# Mutating a minibinder against a Zn-ribbon OB-fold protein

The target is a bacterial Zn-ribbon domain-containing OB-fold protein.

Target sequence: MGSQFLIGLRDKKKIMGMRCPTCNRVYVPARSACKDCFGQLSEWVEVSDKGTLLTYTICNQPNRVQPTALPIVYGIIQLDGADTGFVHMLGEVEPEQLRIGMRVQAVFKEKRDASILDIKYFKPLA

Starting minibinder sequence: GLLERMRRVAARFREQVERRGPDSSLIIKLPEDPAYSEEQRLFMMVRLVLAAAFGRIVGPDDVTERDVREALDALEEVIANN

Here is the predicted structure of the unmutated complex.
Amino acid sequence: MGSQFLIGLRDKKKIMGMRCPTCNRVYVPARSACKDCFGQLSEWVEVSDKGTLLTYTICNQPNRVQPTALPIVYGIIQLDGADTGFVHMLGEVEPEQLRIGMRVQAVFKEKRDASILDIKYFKPLA
Amino acid sequence: GLLERMRRVAARFREQVERRGPDSSLIIKLPEDPAYSEEQRLFMMVRLVLAAAFGRIVGPDDVTERDVREALDALEEVIANN
């Protein structure tokens, strides 16, 4: 994950992607080469902190890697302005509220250290 | 091959979740929109399993054969223990 992406989270509470100038795909998380045309990517663009939940998982068993508050919910989220989805935790949501296609928005940590966890989780938008 | 194993394990997992319902230790909901191919759905499943079982975040273009095998092994453990 590129350092400018992580610094954008820490310093600006902004989610950045990289745009392919040839095919106009916007990659989040950022990457250095276009998957489709293989050209080098150098243009940073801001994407929305709001997006659409493409798929999700509900974990009802604790694991030793994650905080123990159950259920643990991960989703694949496609942010408005991005052409890729990325995996992140969801929060402030009950399992019964989860629907594929629901709108979500990022909740940023107050104190941030330039890590993907600077986004605390995504919560329901409506 | 590996894709065939993905299909078989996903089918067994889906069947188990249908039997157990909300008591399932792991529930995965994949999109039914026909714009997504079966293969796309299976790779979404793998990425979610890696996050849920191992805390590992893997991008859409970064899933390796080893990642798939690890995710399928984890799903088979869930199936066996439920």
């Amino acid at each position: 994950m590129g350092s400018q992406f992580l610094i954008g989270l820490r310093d600006k509470k902004k989610i950045m992607g990289m745009r392919c100038p040839t095919c106009n795909r916007v990659y989040v998380p950022a990457r250095s080469a276009c998957k489709d045309c293989f050209g080098q990517l150098s243009e940073w663009v801001e994407v929305s902190d709001k997006g659409t939940l493409l798929t999700y998982t509900i974990c009802n068993q604790p694991n030793r890697v994650q905080p123990t508050a159950l259920p643990i919910v991960y989703g694949i989220i496609q942010l408005d302005g991005a052409d890729t989805g990325f995996v992140h935790m969801l929060g402030e949501v009950e399992p019964e509220q989860l629907r594929i296609g629901m709108r979500v928005q990022a909740v940023f940590k107050e104190k941030r250290d330039a890590s993907i966890l600077d986004i605390k989780y995504f919560k329901p938008l409506a | 091959g590996l894709l065939e194993r993905m299909r078989r394990v996903a089918a067994r997992f889906r069947e188990q979740v249908e039997r157990r319902g909300p008591d399932s230790s792991l529930i995965i909901k994949l999109p039914e929109d026909p714009a997504y191919s079966e293969e796309q759905r299976l790779f979404m499943m793998v990425r979610l399993v890696l996050a849920a079982a191992f805390g590992r975040i893997v991008g859409p273009d970064d899933v390796t054969e080893r990642d798939v095998r690890e995710a399928l092994d984890a799903l088979e453990e869930v199936i066996a223990n439920n």

All structures and binding effects described here are predicted by computer, and none has been measured.

Step 1. The binder's second helix takes L48F, A51R and A53N. L48 rests against target residues T55 to T57 and Y74 to I76, A51 meets Y74, and A53 grazes N63. Bearing these substitutions, the binder is predicted to bind far less strongly, so the starting design remains the current lead. F48 and R51 keep the old contacts and both reach target V87. The larger side chains may crowd the interface, though no single mutation can be blamed.

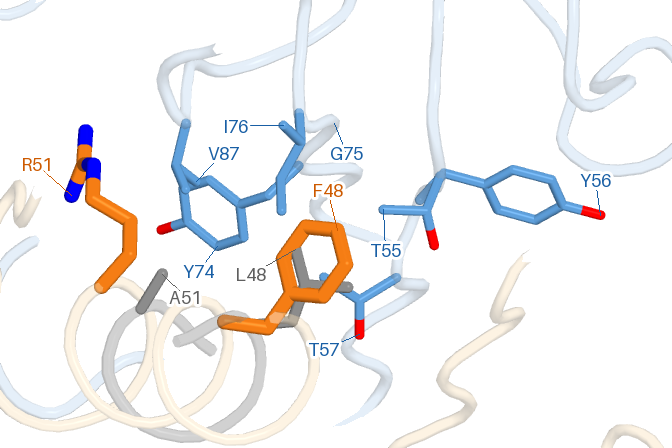
L48F and A51R beside target T55 to T57, Y74 to I76 and V87, with old side chains gray, new ones orange and target residues blue. In every panel, a dashed line is a polar contact in that particular model; the text follows the consensus of the predictions, so the two can differ.

Step 2. K29L changes a residue in the binder's strand that lies against target Y56, pairs with its backbone, and makes a backbone hydrogen bond to T55. Should K29L be made, recognition of the target is expected to deteriorate, so lysine stays. Leucine preserves the Y56 interactions but loses the T55 bond, suggesting that it shifts how the strand sits.

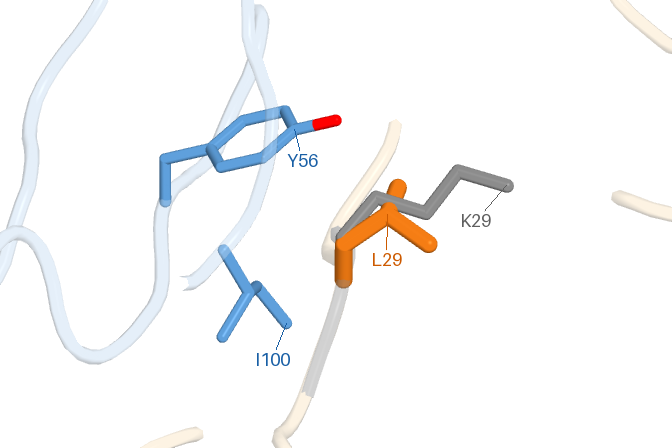
K29L with target Y56 and I100.

Step 3. L48W replaces the helix leucine lying across the target strands that carry T55 and I76. Following L48W, the binder is predicted to bind more weakly, and the mutation is dropped. Tryptophan hydrogen-bonds to target T55 and reaches V87, but binder M44 loses T55 and I76, and binder R47 loses its bond to G85. The large ring seems to fit at its neighbours' expense.

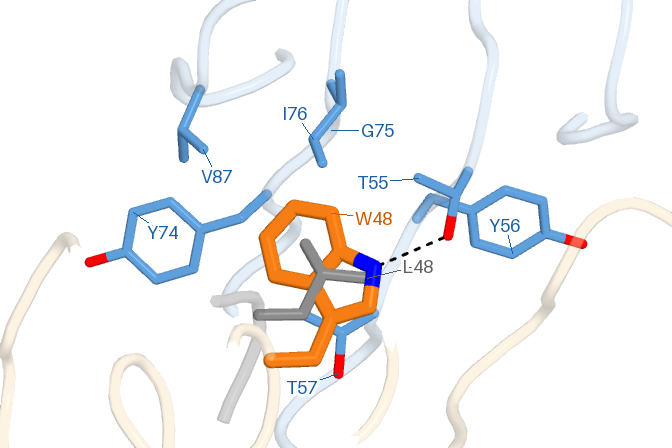
L48W with target T55 to T57, Y74 to I76 and V87.

Step 4. F54W enlarges a second-helix residue that only brushes target V65. The prediction flags F54W as probably indistinguishable from the current lead, which stays. Tryptophan merely skims target R64 and V65, while binder P60 gains contact with T84. Position 54 is likely too peripheral for the extra surface to count.

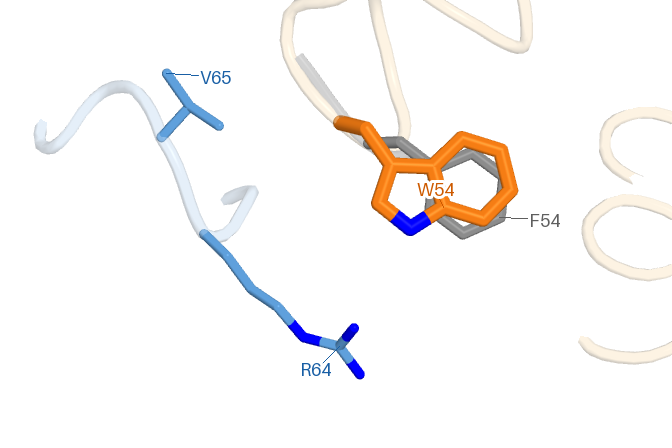
F54W with target R64 and V65.

Step 5. D61W removes a binder loop aspartate that forms salt bridges with target R31 and K35. Against the target, the D61W form is predicted to perform on a par with the current lead, and it is not adopted. Tryptophan lies against both basic residues and also Y27 and T84, so broader packing may offset the lost charge pairing.

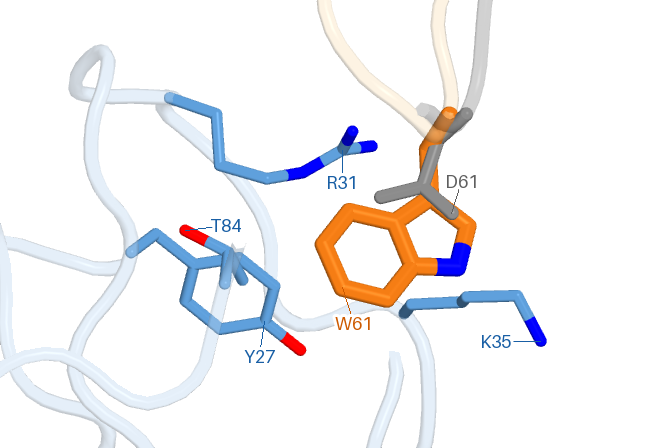
D61W with target Y27, R31, K35 and T84.

Step 6. P31Y alters the loop after the binder's strand, where proline lightly touches target L54, T55 and I100. Bearing this substitution, the binder is predicted to bind far less strongly, so proline stays. Tyrosine contacts L54 and I100 and adds a backbone hydrogen bond with L54. These gains do not explain the result, though proline's rigidity may help hold the loop in shape.

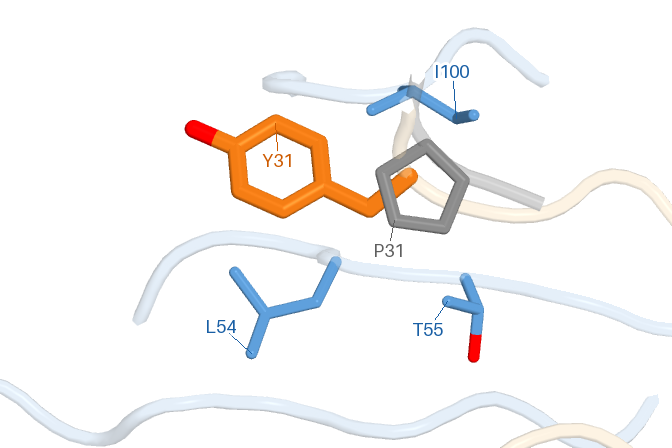
P31Y with target L54, T55 and I100.

Step 7. S25A, M44I and G55L come together. Binder loop residue S25 pairs with the backbone of target N60 and touches Q61, helix residue M44 covers T55 and I76, and loop residue G55 grazes Q66. Should these mutations be made, predicted recognition deteriorates sharply, and none is kept. A25 adds a backbone bond with Q61, I44 holds its contacts, and L55 reaches V65 and Y74. However, binder R47 loses V87 and binder L48 loses Y74, hinting that the helix is displaced.

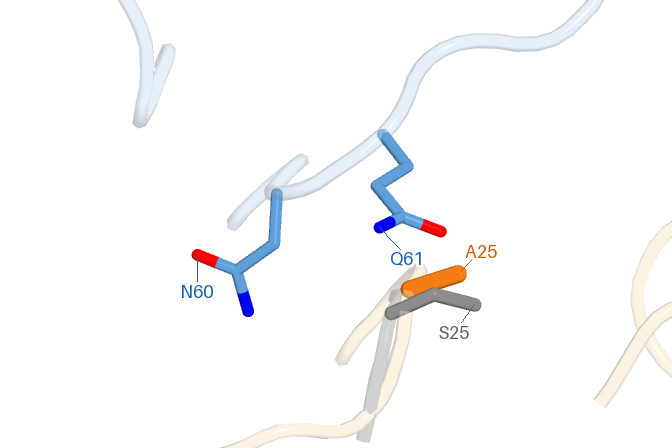
S25A with target N60 and Q61.

Step 8. K29R, L48F and I57M change the binder's strand residue on target Y56, its helix leucine across the target strands, and a loop residue on V87. Following these mutations, modelled binding is weaker, and the current lead stands. R29 and F48 retain the old contacts, while M57 adds target Y74, H88 and M89. Binder M44 loses T55, as with L48W, so bulk at position 48 is a plausible but unproven cause.

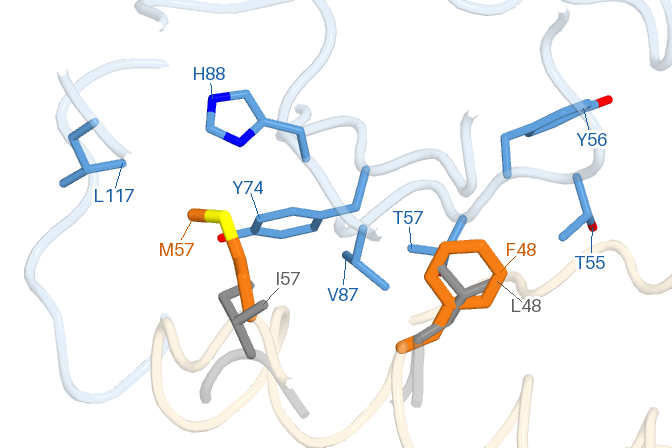
L48F and I57M with target T55 to T57, Y74, V87, H88 and L117.

Step 9. A51P puts proline in the binder's second helix, where alanine touches target Y74. A51P is flagged as probably level with the current lead in predicted binding, so alanine stays. Proline still meets Y74, and binder R47 gains I76. Although proline often disrupts helices, its compact side chain appears to be tolerated here.

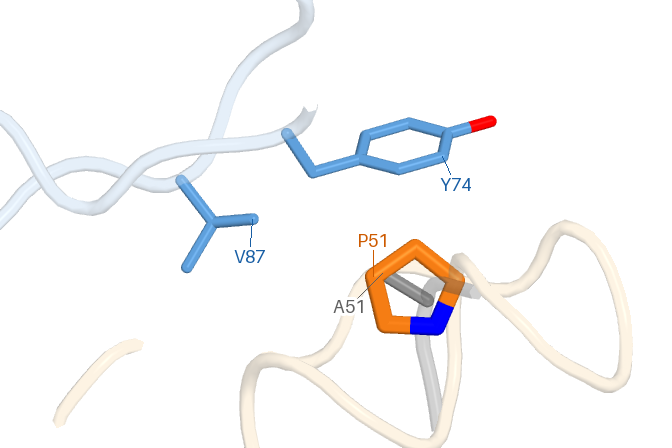
A51P with target Y74 and V87.

Step 10. L26K and I28F in the binder's strand accompany L48M in its helix. L26 contacts target C59, I28 skims Y56 and T57, and L48 covers the patch around G75. Against the target, this form is predicted to perform far worse than the current lead, and it is discarded. No reliable bound arrangement emerges, so there are no new contacts to interpret. Disturbing strand and helix together may be too much.

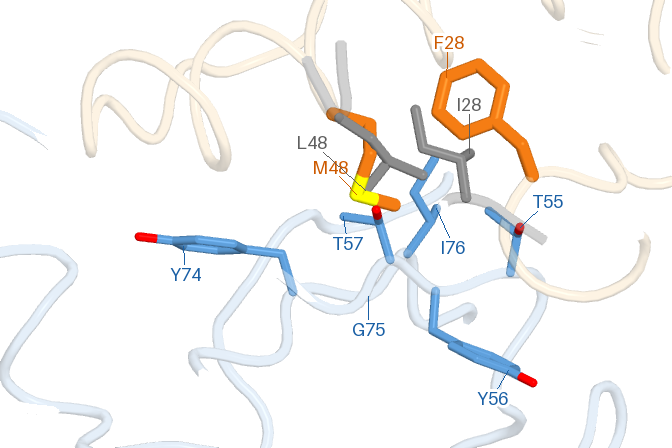
L48M and I28F with target T55 to T57 and Y74 to I76.

Step 11. L48Y places tyrosine where the binder's leucine meets target T55 to T57 and Y74 to I76. Bearing L48Y, the binder is expected to bind far less strongly, so leucine remains. Tyrosine keeps that packing and hydrogen-bonds to T55, Y56 and I76, but binder M44 again loses T55. The site seems to suit leucine's size and shape more than it rewards added hydrogen bonds.

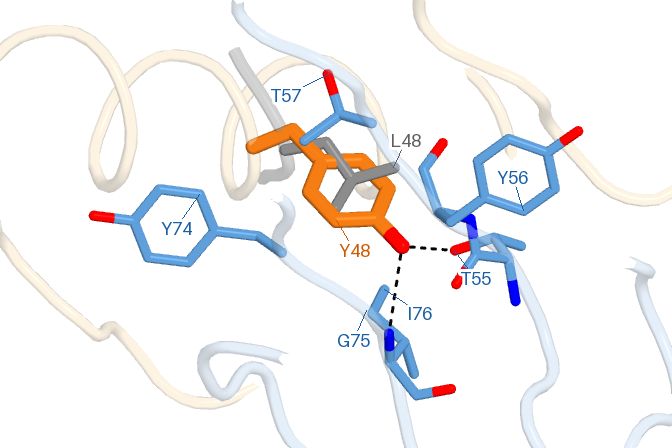
L48Y with target T55 to T57 and Y74 to I76.

Step 12. S25D, L26M and I28V alter the binder's strand and the loop before it. S25 engages target N60 and Q61, L26 rests on C59, and I28 grazes Y56 and T57. Should these mutations be made, recognition is predicted to improve, and this design becomes the current lead. D25 keeps its predecessor's contacts and adds a hydrogen bond to Q61, while M26 and V28 touch the target only lightly. The new bond may help, but the credit belongs to the group.

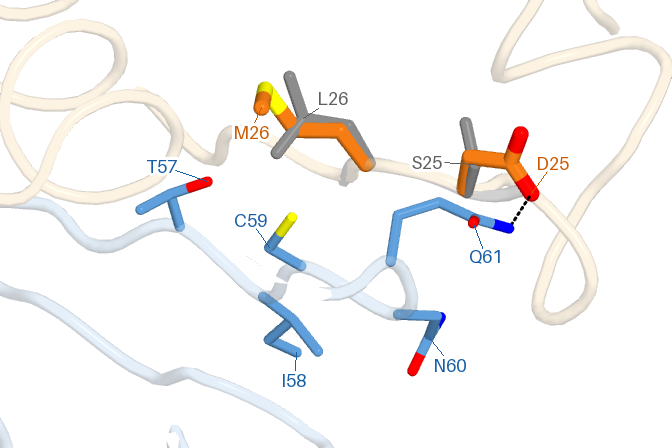
S25D and L26M with target T57 to Q61.

Step 13. The binder takes I27M, L30Y and A52M. Strand residue I27 bonds through its backbone to target T57 and I58, loop residue L30 brushes T55 and I100, and helix residue A52 makes a backbone bond to N63. Following these mutations, the binder is predicted to bind more weakly, and they are dropped. The bonds persist, M27 adds packing against I58, and M52 reaches T57, C59, I72 and Y74, while Y30 stays peripheral. The contacts do not account for the decline.

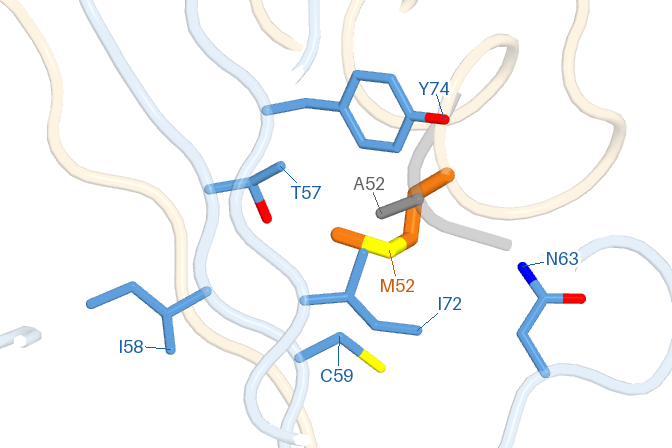
A52M with target T57 to C59, N63, I72 and Y74.

Step 14. L30N, A53S and G55I change the binder's fringe. Loop residue L30 lies near target T55 and I100, helix residue A53 near N63 and R64, and loop residue G55 near N63, Q66 and Y74. The prediction flags this set as probably far looser than the current lead, and it is rejected. The variant cannot be placed on the target with confidence. Losing a hydrophobic leucine or a flexible glycine might upset the binder's own fold.

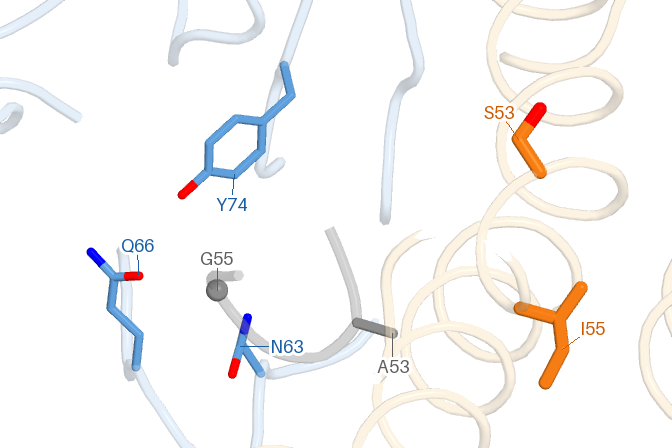
G55I and A53S laid onto the earlier design's pose, with target N63, Q66 and Y74.

Step 15. I57L changes the branching of a binder loop residue that rests on target V87. Against the target, the I57L form is predicted to perform better than the current lead, and it takes over. Leucine keeps V87 and adds Y74 and I116. Branching farther from the backbone probably lets a side chain of the same size fit this hydrophobic patch more fully.

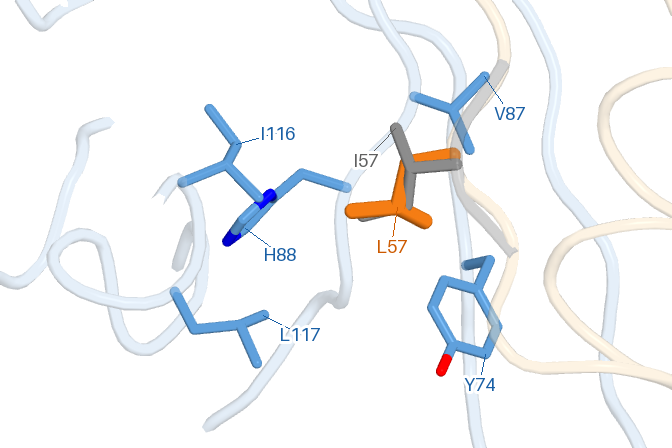
I57L with target Y74, V87, H88, I116 and L117.

Step 16. I27H, L48F and D61E are combined. Binder I27 bonds to target T57 and I58, L48 spans the target strands, and D61 forms a salt bridge with R31 and touches K35. Bearing these substitutions, the binder is predicted to bind far less strongly, and none carries forward. H27 and F48 preserve the old contacts, while E61 moves its salt bridge to K35. Binder P31 loses I100 and binder M44 loses T55. An aromatic residue at 48 is again suspect, though the other mutations may contribute.

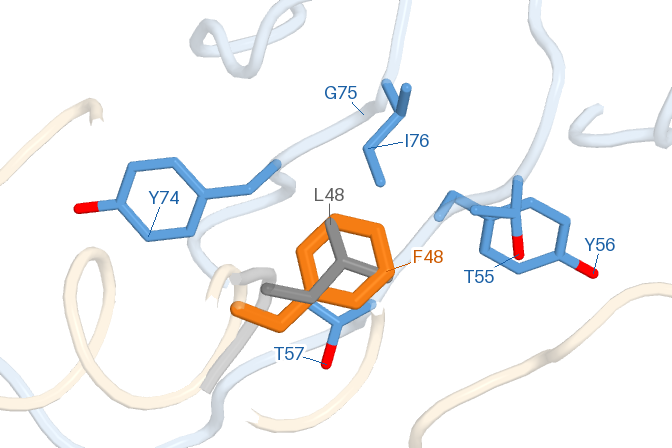
L48F with target T55 to T57 and Y74 to I76.

Step 17. D25S and M26L restore starting residues, alongside A53M in the helix. Binder D25 engages target N60 and Q61, M26 skims T57 to C59, and A53 grazes R64. Should these mutations be made, recognition is expected to continue essentially unaltered, so the current lead stays. S25 hydrogen-bonds to Q61, L26 regains C59, and M53 remains peripheral. This suggests that D25 and M26 are not essential, without proving that I28V caused the earlier gain.

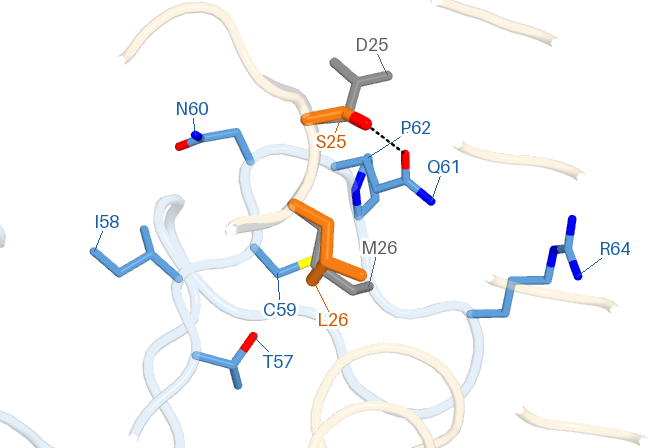
D25S and M26L with target T57 to P62 and R64.

Step 18. D25F, I27M and R47P span loop, strand and helix. Binder D25 and I27 pair with the backbones of target N60 and I58, while R47 contacts I76 and V87 and bonds to the G85 backbone. Following these mutations, predicted binding is about as strong as before, and they are not kept. F25 and M27 preserve the pairing, P47 retains only I76, and binder D61 loses its salt bridge. New contacts elsewhere, with target C59, N63 and I100, may compensate.

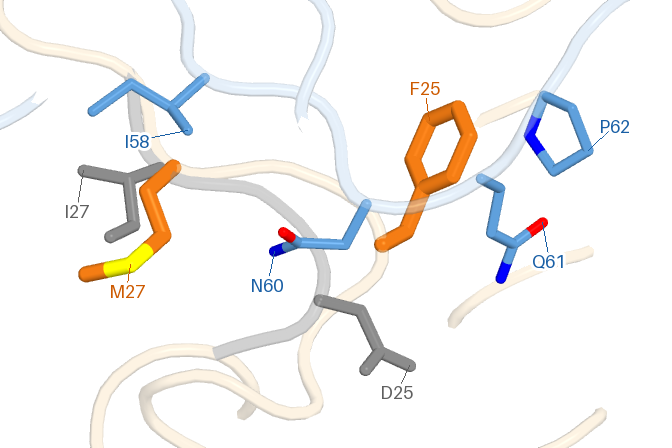
D25F and I27M with target I58, N60, Q61 and P62.

The best design overall carries S25D, L26M, I28V and I57L. It is predicted to bind better than the starting design, and its interface is modelled with confidence.

Final sequence: GLLERMRRVAARFREQVERRGPDSDMIVKLPEDPAYSEEQRLFMMVRLVLAAAFGRLVGPDDVTERDVREALDALEEVIANN

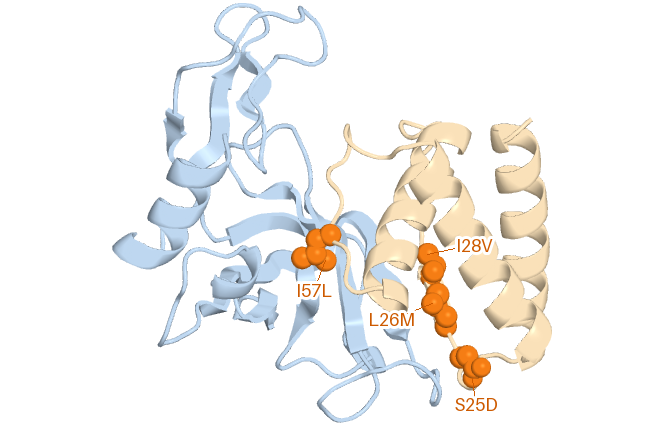
The final complex, with the target pale blue, the binder pale orange and side chains that differ from the start shown as orange spheres.

For this target, the predictions favor a binder that pairs its backbone with the stretch from T55 to N60. Binder positions 24, 25, 27 and 29 supply those hydrogen bonds. Position 25 appears permissive, with aspartate, serine and phenylalanine all occurring in comparable designs, whereas lysine is favored over leucine at 29.

They also favor modestly sized hydrophobic side chains on the target's strands. Binder L48 is central, flanked by M44 on target T55 and I76 and a compact residue at 51 on Y74. Leucine at binder position 57, spanning target Y74, V87 and I116, gives the only predicted gain traceable to one mutation. The polar contacts of binder R47 and D61 look more negotiable, and position 61 accepts either aspartate or tryptophan.

The predictions argue against aromatic residues at binder position 48 and tyrosine in place of P31. Replacing binder L30 or G55 also looks risky, although both change only alongside other mutations. Above all, they favor fit over sheer contact, since several variants touch more of the target yet are predicted to bind it more weakly.